Engineer: The target is an HPt domain-containing protein from a Gammaproteobacteria bacterium: MEGRPLDSVLDSEALDTIKSLEQPGTPSLLKRVIDTYLETSAPLVETISRSTQEKNAEDLLQSSHSLKSSSANVGAKRLAGLCAELESFARDEQLDDLVGRAEVVSKEYGLVVEALQVELSNIQE

The starting antibody Fv, numbered sequentially along each chain, is: VH: EVQLVQSGAEVKKPGESLKISCKGSGYDDDYYAIGWVRQMPGKGLEWMGIIISYLDFTRYSPSFQGQVTISADKSISTAYLQWSSLKASDTAMYYCARAELPDLALKFWGQGTLVTVSS VL: DIQMTQSPSSLSASVGDRVTITCRASQSISSRLNWYQQKPGKAPKLLIYAASSLQSGVPSRFSGSGSGTDFTLTISSLQPEDFATYYCQQNYSSPFTFGQGTKVEVK

Backbone model:
């Protein structure tokens, strides 16, 4: 198990940008962004894993593109970069030996989820 | 690649309603915001507000809260700026601009829509 | 609201000059400061974001510096296409206010 500090998993500047739009006395925008990410990202990680095993270029392209974009939004830069690599391989239909890359995505995703849950626990509404 | 095309110039009378549009192209995902910026004749830039349509979220500058409505139709990648009753003081150039999340700097700009309100 | 004050309001310069424009925030905005260029009749164009990050496609003669309340845009060697009005903008706390602008004119 890699011991990366959780404060290095998310770019704090990305989270601070989301906070810059918040208004006192209204529901947290950061919470909304994080909840939306967590709800939509788990199926995408599953699809990435399955698509690399089944060598399904179309599903890999769509899922890696979507997870890349949503991960960048929450400041998960490493996860976004890993997804960009998979997106490139899928676009070029170079699908050999990608299962290991999908496993790295799943591992990094676990760290992202843990870091986001810490952020949720820090939100006062 | 990303381009924003705004609706054409408008000449209106005080009290009339107006809705101007900002249509994007080259979008490859939903994770963006559209900001609106006013520039009165011979003046600087004023931030009016921002919409993040995938979150159903809109934020207005206090100066524009209640004066305009910012909205979007995500299915056609189009944002709108709307007045229910124009005033002569609304005469200005109106720009839309796209920011990519999480960075809210205004990266891609429309060409502007000139709104002239006079008797 | 955070007030952004640019200095100078206008300046005259010649091609090849080093040009410095400053922007002061009424409170600390960390490094959440953007710079835009606007030429007459055209939409603004993003030059610098996050105080010092150069936007893609912007010439390296443009640079930004500062944090907290005091920020600087520098053009190391002014080119003919750089005569324009420059705006700073904070995106630390909404409303994301602009400075009043600095017009860079031909001397």
């Amino acid at each position: 198990m890699e011991g990366r500090p959780l404060d290095s998993v998310l770019d704090s500047e990305a989270l601070d940008t989301i906070k810059s739009l918040e208004q006192p006395g209204t529901p947290s925008l950061l919470k909304r962004v994080i909840d939306t990410y967590l709800e939509t990202s788990a199926p995408l990680v599953e699809t990435i894993s399955r698509s690399t095993q089944e060598k399904n270029a179309e599903d890999l392209l769509q899922s890696s593109h979507s997870l890349k974009s949503s991960s960048a939004n929450v400041g998960a830069k490493r996860l976004a970069g890993l997804c960009a690599e998979l997106e490139s391989f899928a676009r070029d239909e170079q699908l050999d030996d990608l299962v290991g890359r999908a496993e790295v995505v799943s591992k990094e995703y676990g760290l992202v989820v843990e870091a986001l849950q810490v952020e949720l626990s820090n939100i006062q509404e | 690649e990303v381009q924003l095309v705004q609706s054409g110039a408008e000449v209106k009378k005080p009290g009339e309603s107006l809705k101007i549009s900002c249509k994007g192209s080259g979008y490859d995902d939903d994770y963006y915001a559209i900001g609106w910026v006013r520039q009165m004749p011979g003046k600087g830039l004023e931030w009016m507000g921002i919409i993040i349509s995938y979150l159903d979220f809109t934020r207005y500058s206090p100066s524009f809260q209640g004066q305009v409505t910012i909205s979007a139709d995500k299915s056609i990648s189009t944002a709108y700026l709307q007045w229910s009753s124009l005033k002569a003081s609304d005469t200005a150039m109106y720009y839309c601009a796209r920011a990519e999340l999480p960075d809210l700097a205004l990266k891609f700009w429309g060409q502007g829509t000139l709104v002239t309100v006079s008797s | 609201d955070i007030q952004m004050t640019q200095s100078p309001s206008s300046l005259s310069a010649s091609v090849g000059d080093r040009v410095t424009i400053t922007c002061r925030a009424s409170q600390s905005i960390s490094s959440r400061l953007n710079w835009y260029q606007q030429k007459p009749g055209k939409a603004p164009k993003l030059l610098i974001y996050a105080a010092s990050s150069l936007q893609s496609g912007v010439p390296s003669r443009f640079s930004g510096s500062g944090s907290g309340t005091d920020f600087t845009l520098t053009i190391s060697s002014l080119q003919p296409e750089d005569f324009a009005t420059y705006y700073c903008q904070q995106n630390y706390s909404s409303p994301f206010t602009f400075g009043q602008g600095t017009k860079v004119e031909v001397k």

Analyst: All structures and outcomes here are computed predictions about the interface, not measurements.

Engineer: With H: and L: marking the antibody's heavy and light chains, and target residues unprefixed, what does L:S93R do?

Analyst: Predicted binding is essentially unchanged. Serine and arginine both only graze S20, so the added charge finds no partner. The starting design remains the current lead.

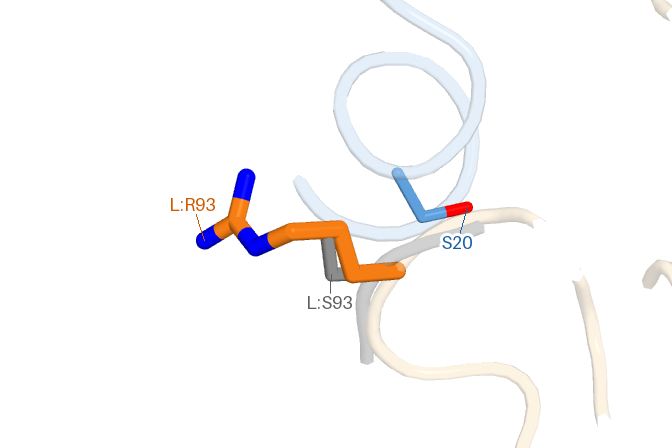
L:S93R beside S20, with the old side chain gray, the new one orange and target residues blue. Each close-up shows one of several predicted models, with close polar atoms joined by dashes; the description keeps to bonds found in a majority of the models.

Engineer: What about H:F57L, H:P102F and L:R32Y together?

Analyst: Predicted binding stays about level, and they are not kept. H:L57 holds L29 but loses L21. H:F102 trades packing against A14 and N73 for a backbone hydrogen bond to T17. L:Y32 bonds to D16 instead of E13 and T17. Gains and losses may cancel.

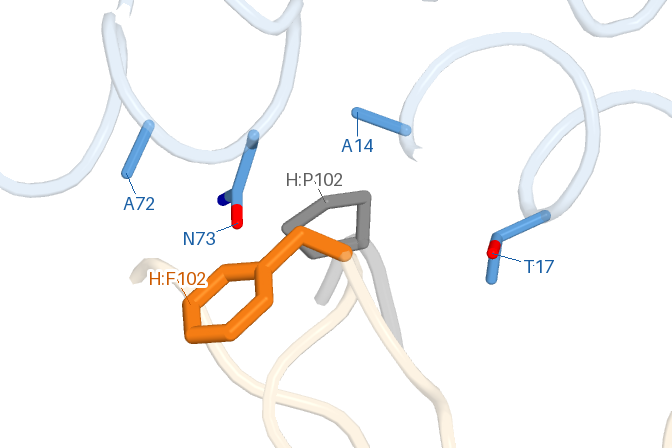
H:P102F with A14, T17, A72 and N73.

Engineer: And H:Y31L, H:D103G and L:Y92P?

Analyst: They are predicted to weaken binding. The H:Y31 ring lies against S69, S70 and N73, a helical surface that leucine hardly reaches. That may outweigh the new backbone hydrogen bond from H:G103 to T17. Position L:92 stays marginal either way.

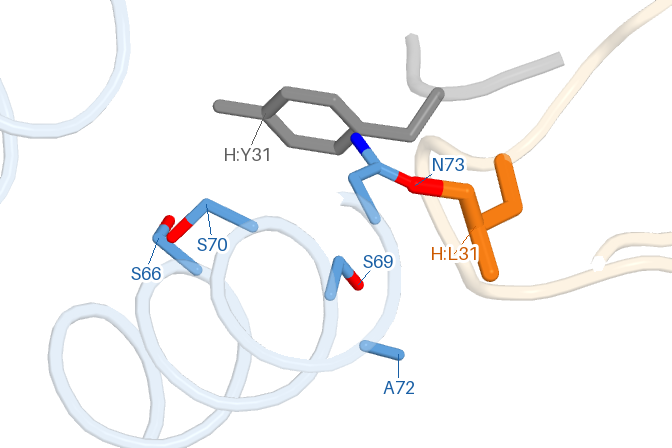
H:Y31L with S66, S69, S70, A72 and N73.

Engineer: How does the design with H:I50V, H:L55S and L:R32Y fare?

Analyst: Binding is predicted to weaken. The shorter H:V50 scarcely reaches L21, and serine gives up the hold H:L55 has on target R32, V33 and T36. Tyrosine bonds to D16 but cannot replace the salt bridge from L:R32 to E13. Any of these losses could contribute.

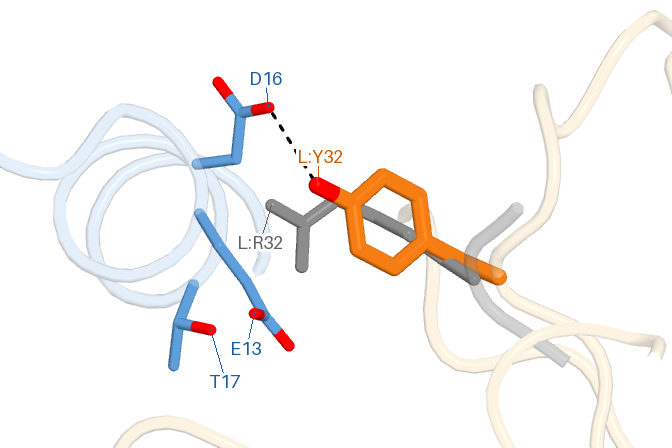
L:R32Y with E13, D16 and T17.

Engineer: What happens with H:D28I, H:L55I and H:D103L?

Analyst: This set is predicted to strengthen binding and becomes the current lead. H:I28 still rests on H65, without the earlier backbone hydrogen bond. H:I55 covers the same residues as leucine, and H:103 still only brushes T17. Nearby, H:D29 gains packing against H65, and H:Y31 against S66. Shedding two negative charges may suit this acidic target, but no substitution can be credited alone.

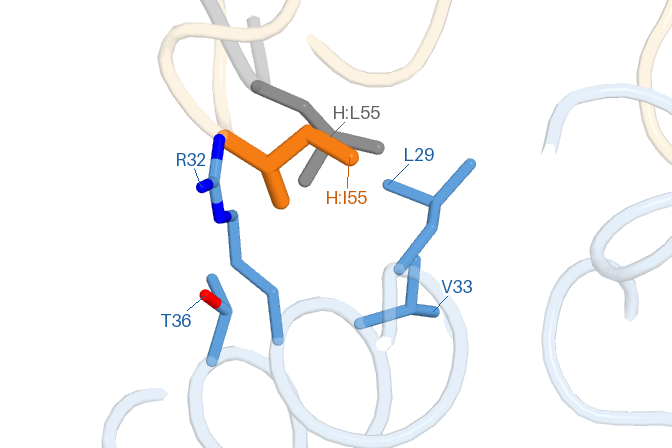
H:L55I with target L29, R32, V33 and T36.

Engineer: On that lead, what do H:D29E, H:F57Y and H:L104Y do?

Analyst: They are predicted to weaken binding. H:E29 loses aspartate's hydrogen bond to H65 and its contact with S66. H:Y57 adds bonds to the backbone of L21 and Q23, while H:Y104 bonds to N73 but leaves L21. The new polar contacts apparently do not repay what is lost.

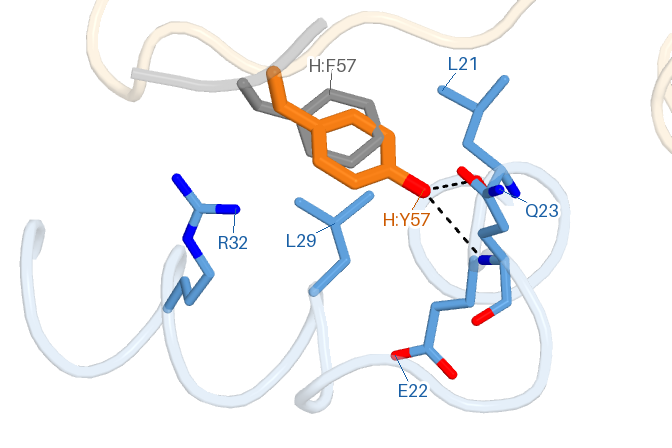
H:F57Y with L21, E22, Q23 and L29.

Engineer: What about L:S94A with L:F96L?

Analyst: The pair is predicted to strengthen binding, and both join the current lead. L:A94 keeps the contact with L21 and the backbone-to-backbone bond with S20, which needs no serine hydroxyl. L:L96 retains L21 but releases S20, and H:R59 swaps a hydrogen bond to Q23 for one to the E22 backbone. These contacts do not clearly explain the gain.

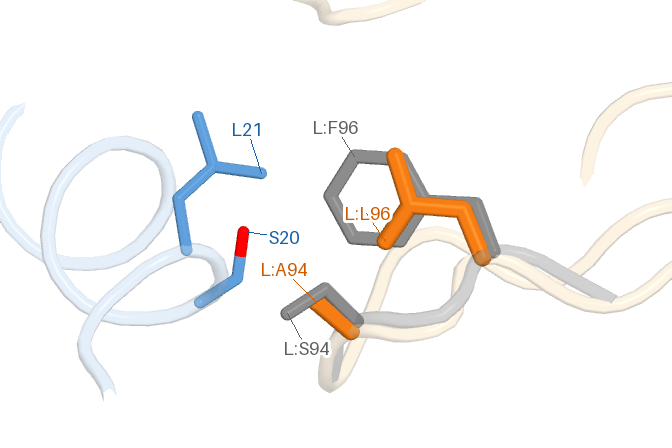
L:S94A and L:F96L with S20 and L21.

Engineer: And H:F57Y, H:L101R and H:L103F?

Analyst: Predicted binding weakens. H:Y57 bonds to the L21 backbone instead of packing against that residue. H:R101 leaves N73 for A72 and the S69 backbone, and H:F103 meets E13. H:I55 also loses V33, so reduced nonpolar packing is a plausible cause.

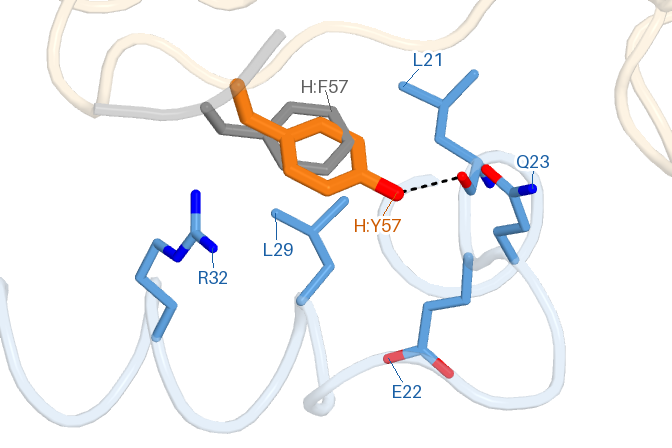
H:F57Y near L21, Q23 and L29.

Engineer: What does H:I55K do alone?

Analyst: It is predicted to weaken binding sharply. Isoleucine sits against target R32, V33 and T36. Lysine hydrogen-bonds to T36 but loses V33 and brings its positive charge close to target R32. Repulsion and lost hydrophobic contact probably both matter.

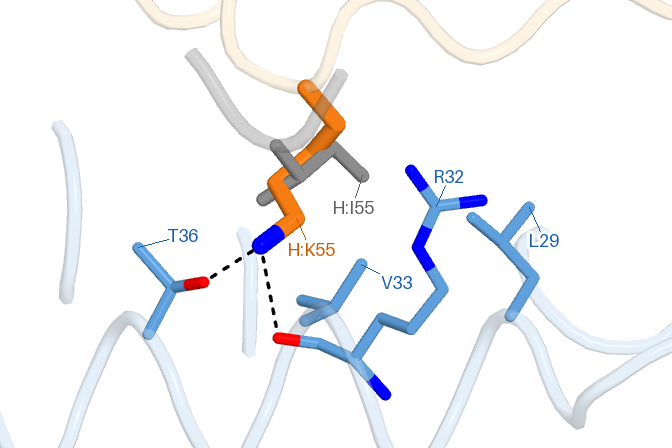
H:I55K with target L29, R32, V33 and T36.

Engineer: And H:F57M alone?

Analyst: That is predicted to weaken binding. Methionine touches L21 and L29 just as phenylalanine does, but H:I50 loses L21. A rigid ring may organize this hydrophobic cluster better than a flexible chain.

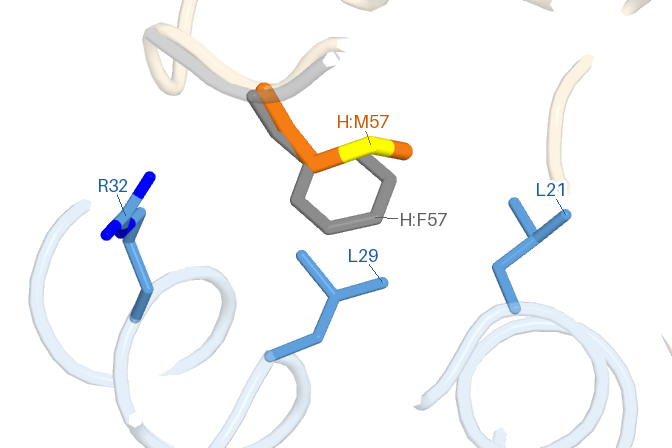
H:F57M with target L21, L29 and R32.

Engineer: How about H:I55F, H:R59T and L:R32N?

Analyst: Binding is predicted to weaken greatly. H:F55 keeps isoleucine's partners. H:T59 reaches L21 and Q23 but loses arginine's bonds to the L21 and E22 backbone. L:N32 has no lasting contact, whereas arginine engages E13, D16 and T17. The missing arginines are the likelier cause, though neither is isolated.

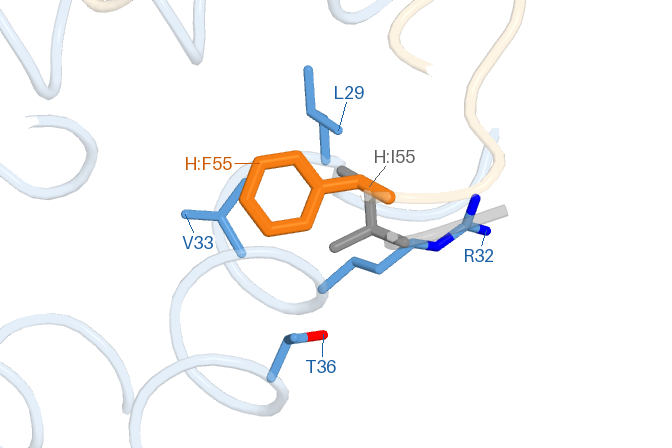
H:I55F with target L29, R32, V33 and T36.

Engineer: What comes of H:I50V, H:I52V and L:R32K?

Analyst: They are predicted to weaken binding. The valines meet L21 much as the isoleucines do. L:K32 forms salt bridges with E13 and D16 but lacks arginine's hydrogen bonds to T17 and the E13 backbone. Charge alone may not suffice there, although the smaller valines could also contribute.

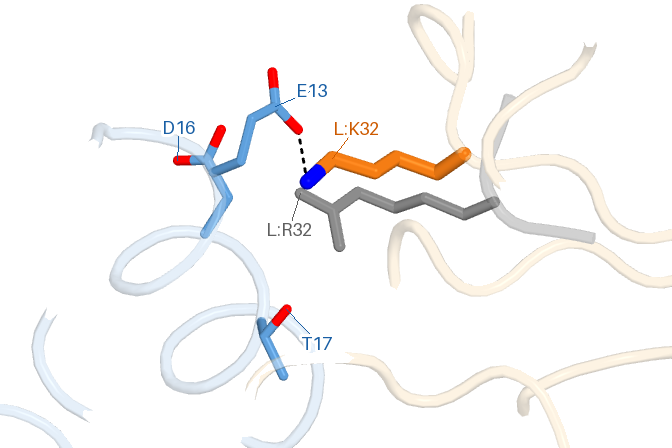
L:R32K with E13, D16 and T17.

Engineer: And H:I28H, H:Y31V and H:Y54F?

Analyst: This design is predicted to weaken binding by a wide margin. H:H28 leaves H65, and H:V31 loses tyrosine's contacts with S66, S69 and S70. Lacking a hydroxyl, H:F54 no longer bonds to N73. H:I55 loses packing too, suggesting that this side of the interface loosens.

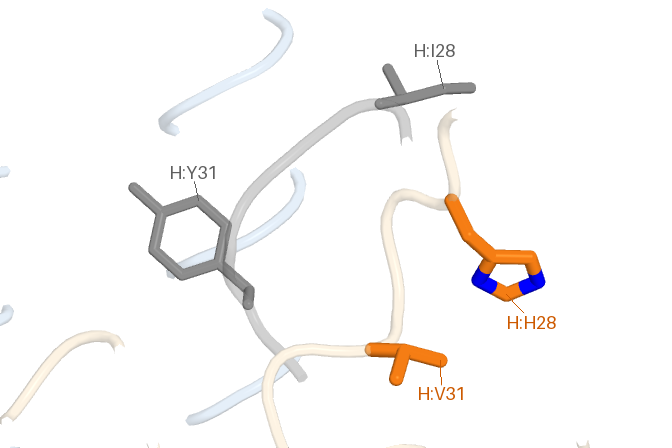
H:Y31V and H:I28H, with the old binder laid onto the new pose and no target residue close enough to draw.

Engineer: What does H:P102H do?

Analyst: It is predicted to strengthen binding and enters the current lead. Histidine keeps the backbone bond to T17 and the packing against A72 and N73, and adds A14. H:Y31 and H:L101 gain backbone bonds to N73 and H:W47 reaches L21, although H:Y54 loses its N73 bond and H:I55 loses V33. Histidine may seat the loops better around N73, a contact the earlier phenylalanine lacks.

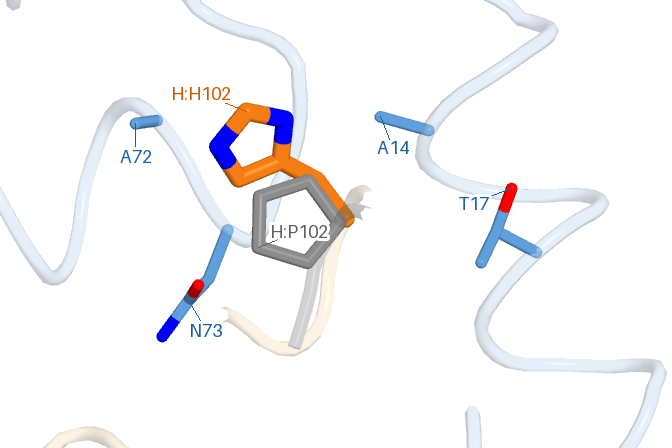
H:P102H with A14, T17, A72 and N73.

Engineer: Which design is best overall?

Analyst: This one, carrying H:D28I, H:L55I, H:P102H, H:D103L, L:S94A and L:F96L. Its interface is confidently modelled, and it is predicted to bind far more strongly than the start: VH: EVQLVQSGAEVKKPGESLKISCKGSGYIDDYYAIGWVRQMPGKGLEWMGIIISYIDFTRYSPSFQGQVTISADKSISTAYLQWSSLKASDTAMYYCARAELHLLALKFWGQGTLVTVSS VL: DIQMTQSPSSLSASVGDRVTITCRASQSISSRLNWYQQKPGKAPKLLIYAASSLQSGVPSRFSGSGSGTDFTLTISSLQPEDFATYYCQQNYSAPLTFGQGTKVEVK

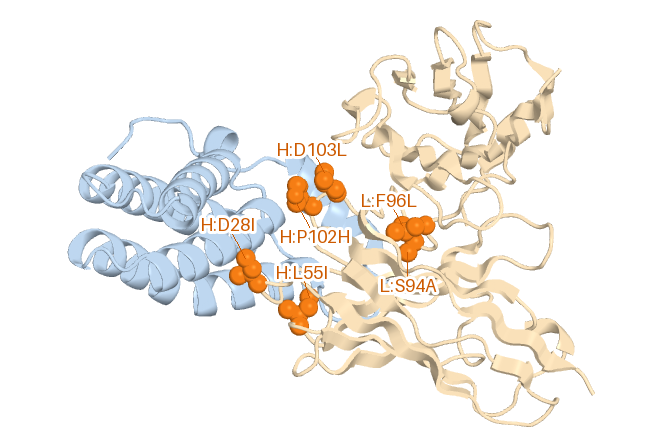
The final complex, with the target pale blue, the binder pale orange and side chains that differ from the start as orange spheres.

Engineer: What does this target want from a binder?

Analyst: The predictions favor a hydrophobic cluster around L21, made of H:I50, H:F57, H:L104, L:A94 and L:L96, and a branched nonpolar residue at H:55 against target R32 and T36. They favor arginine at L:32 for E13, D16 and T17, and at H:59 for the backbone of L21 and E22. Along the helix from H65 to N73, they favor H:I28, the short acidic H:D29, the broad ring of H:Y31 and histidine at H:102.

The clearest things to avoid are lysine at H:55 and methionine at H:57. Shrinking H:Y31, replacing either arginine or trading packing against L21 for hydrogen bonds also looks unfavorable, though that evidence comes only from combined substitutions.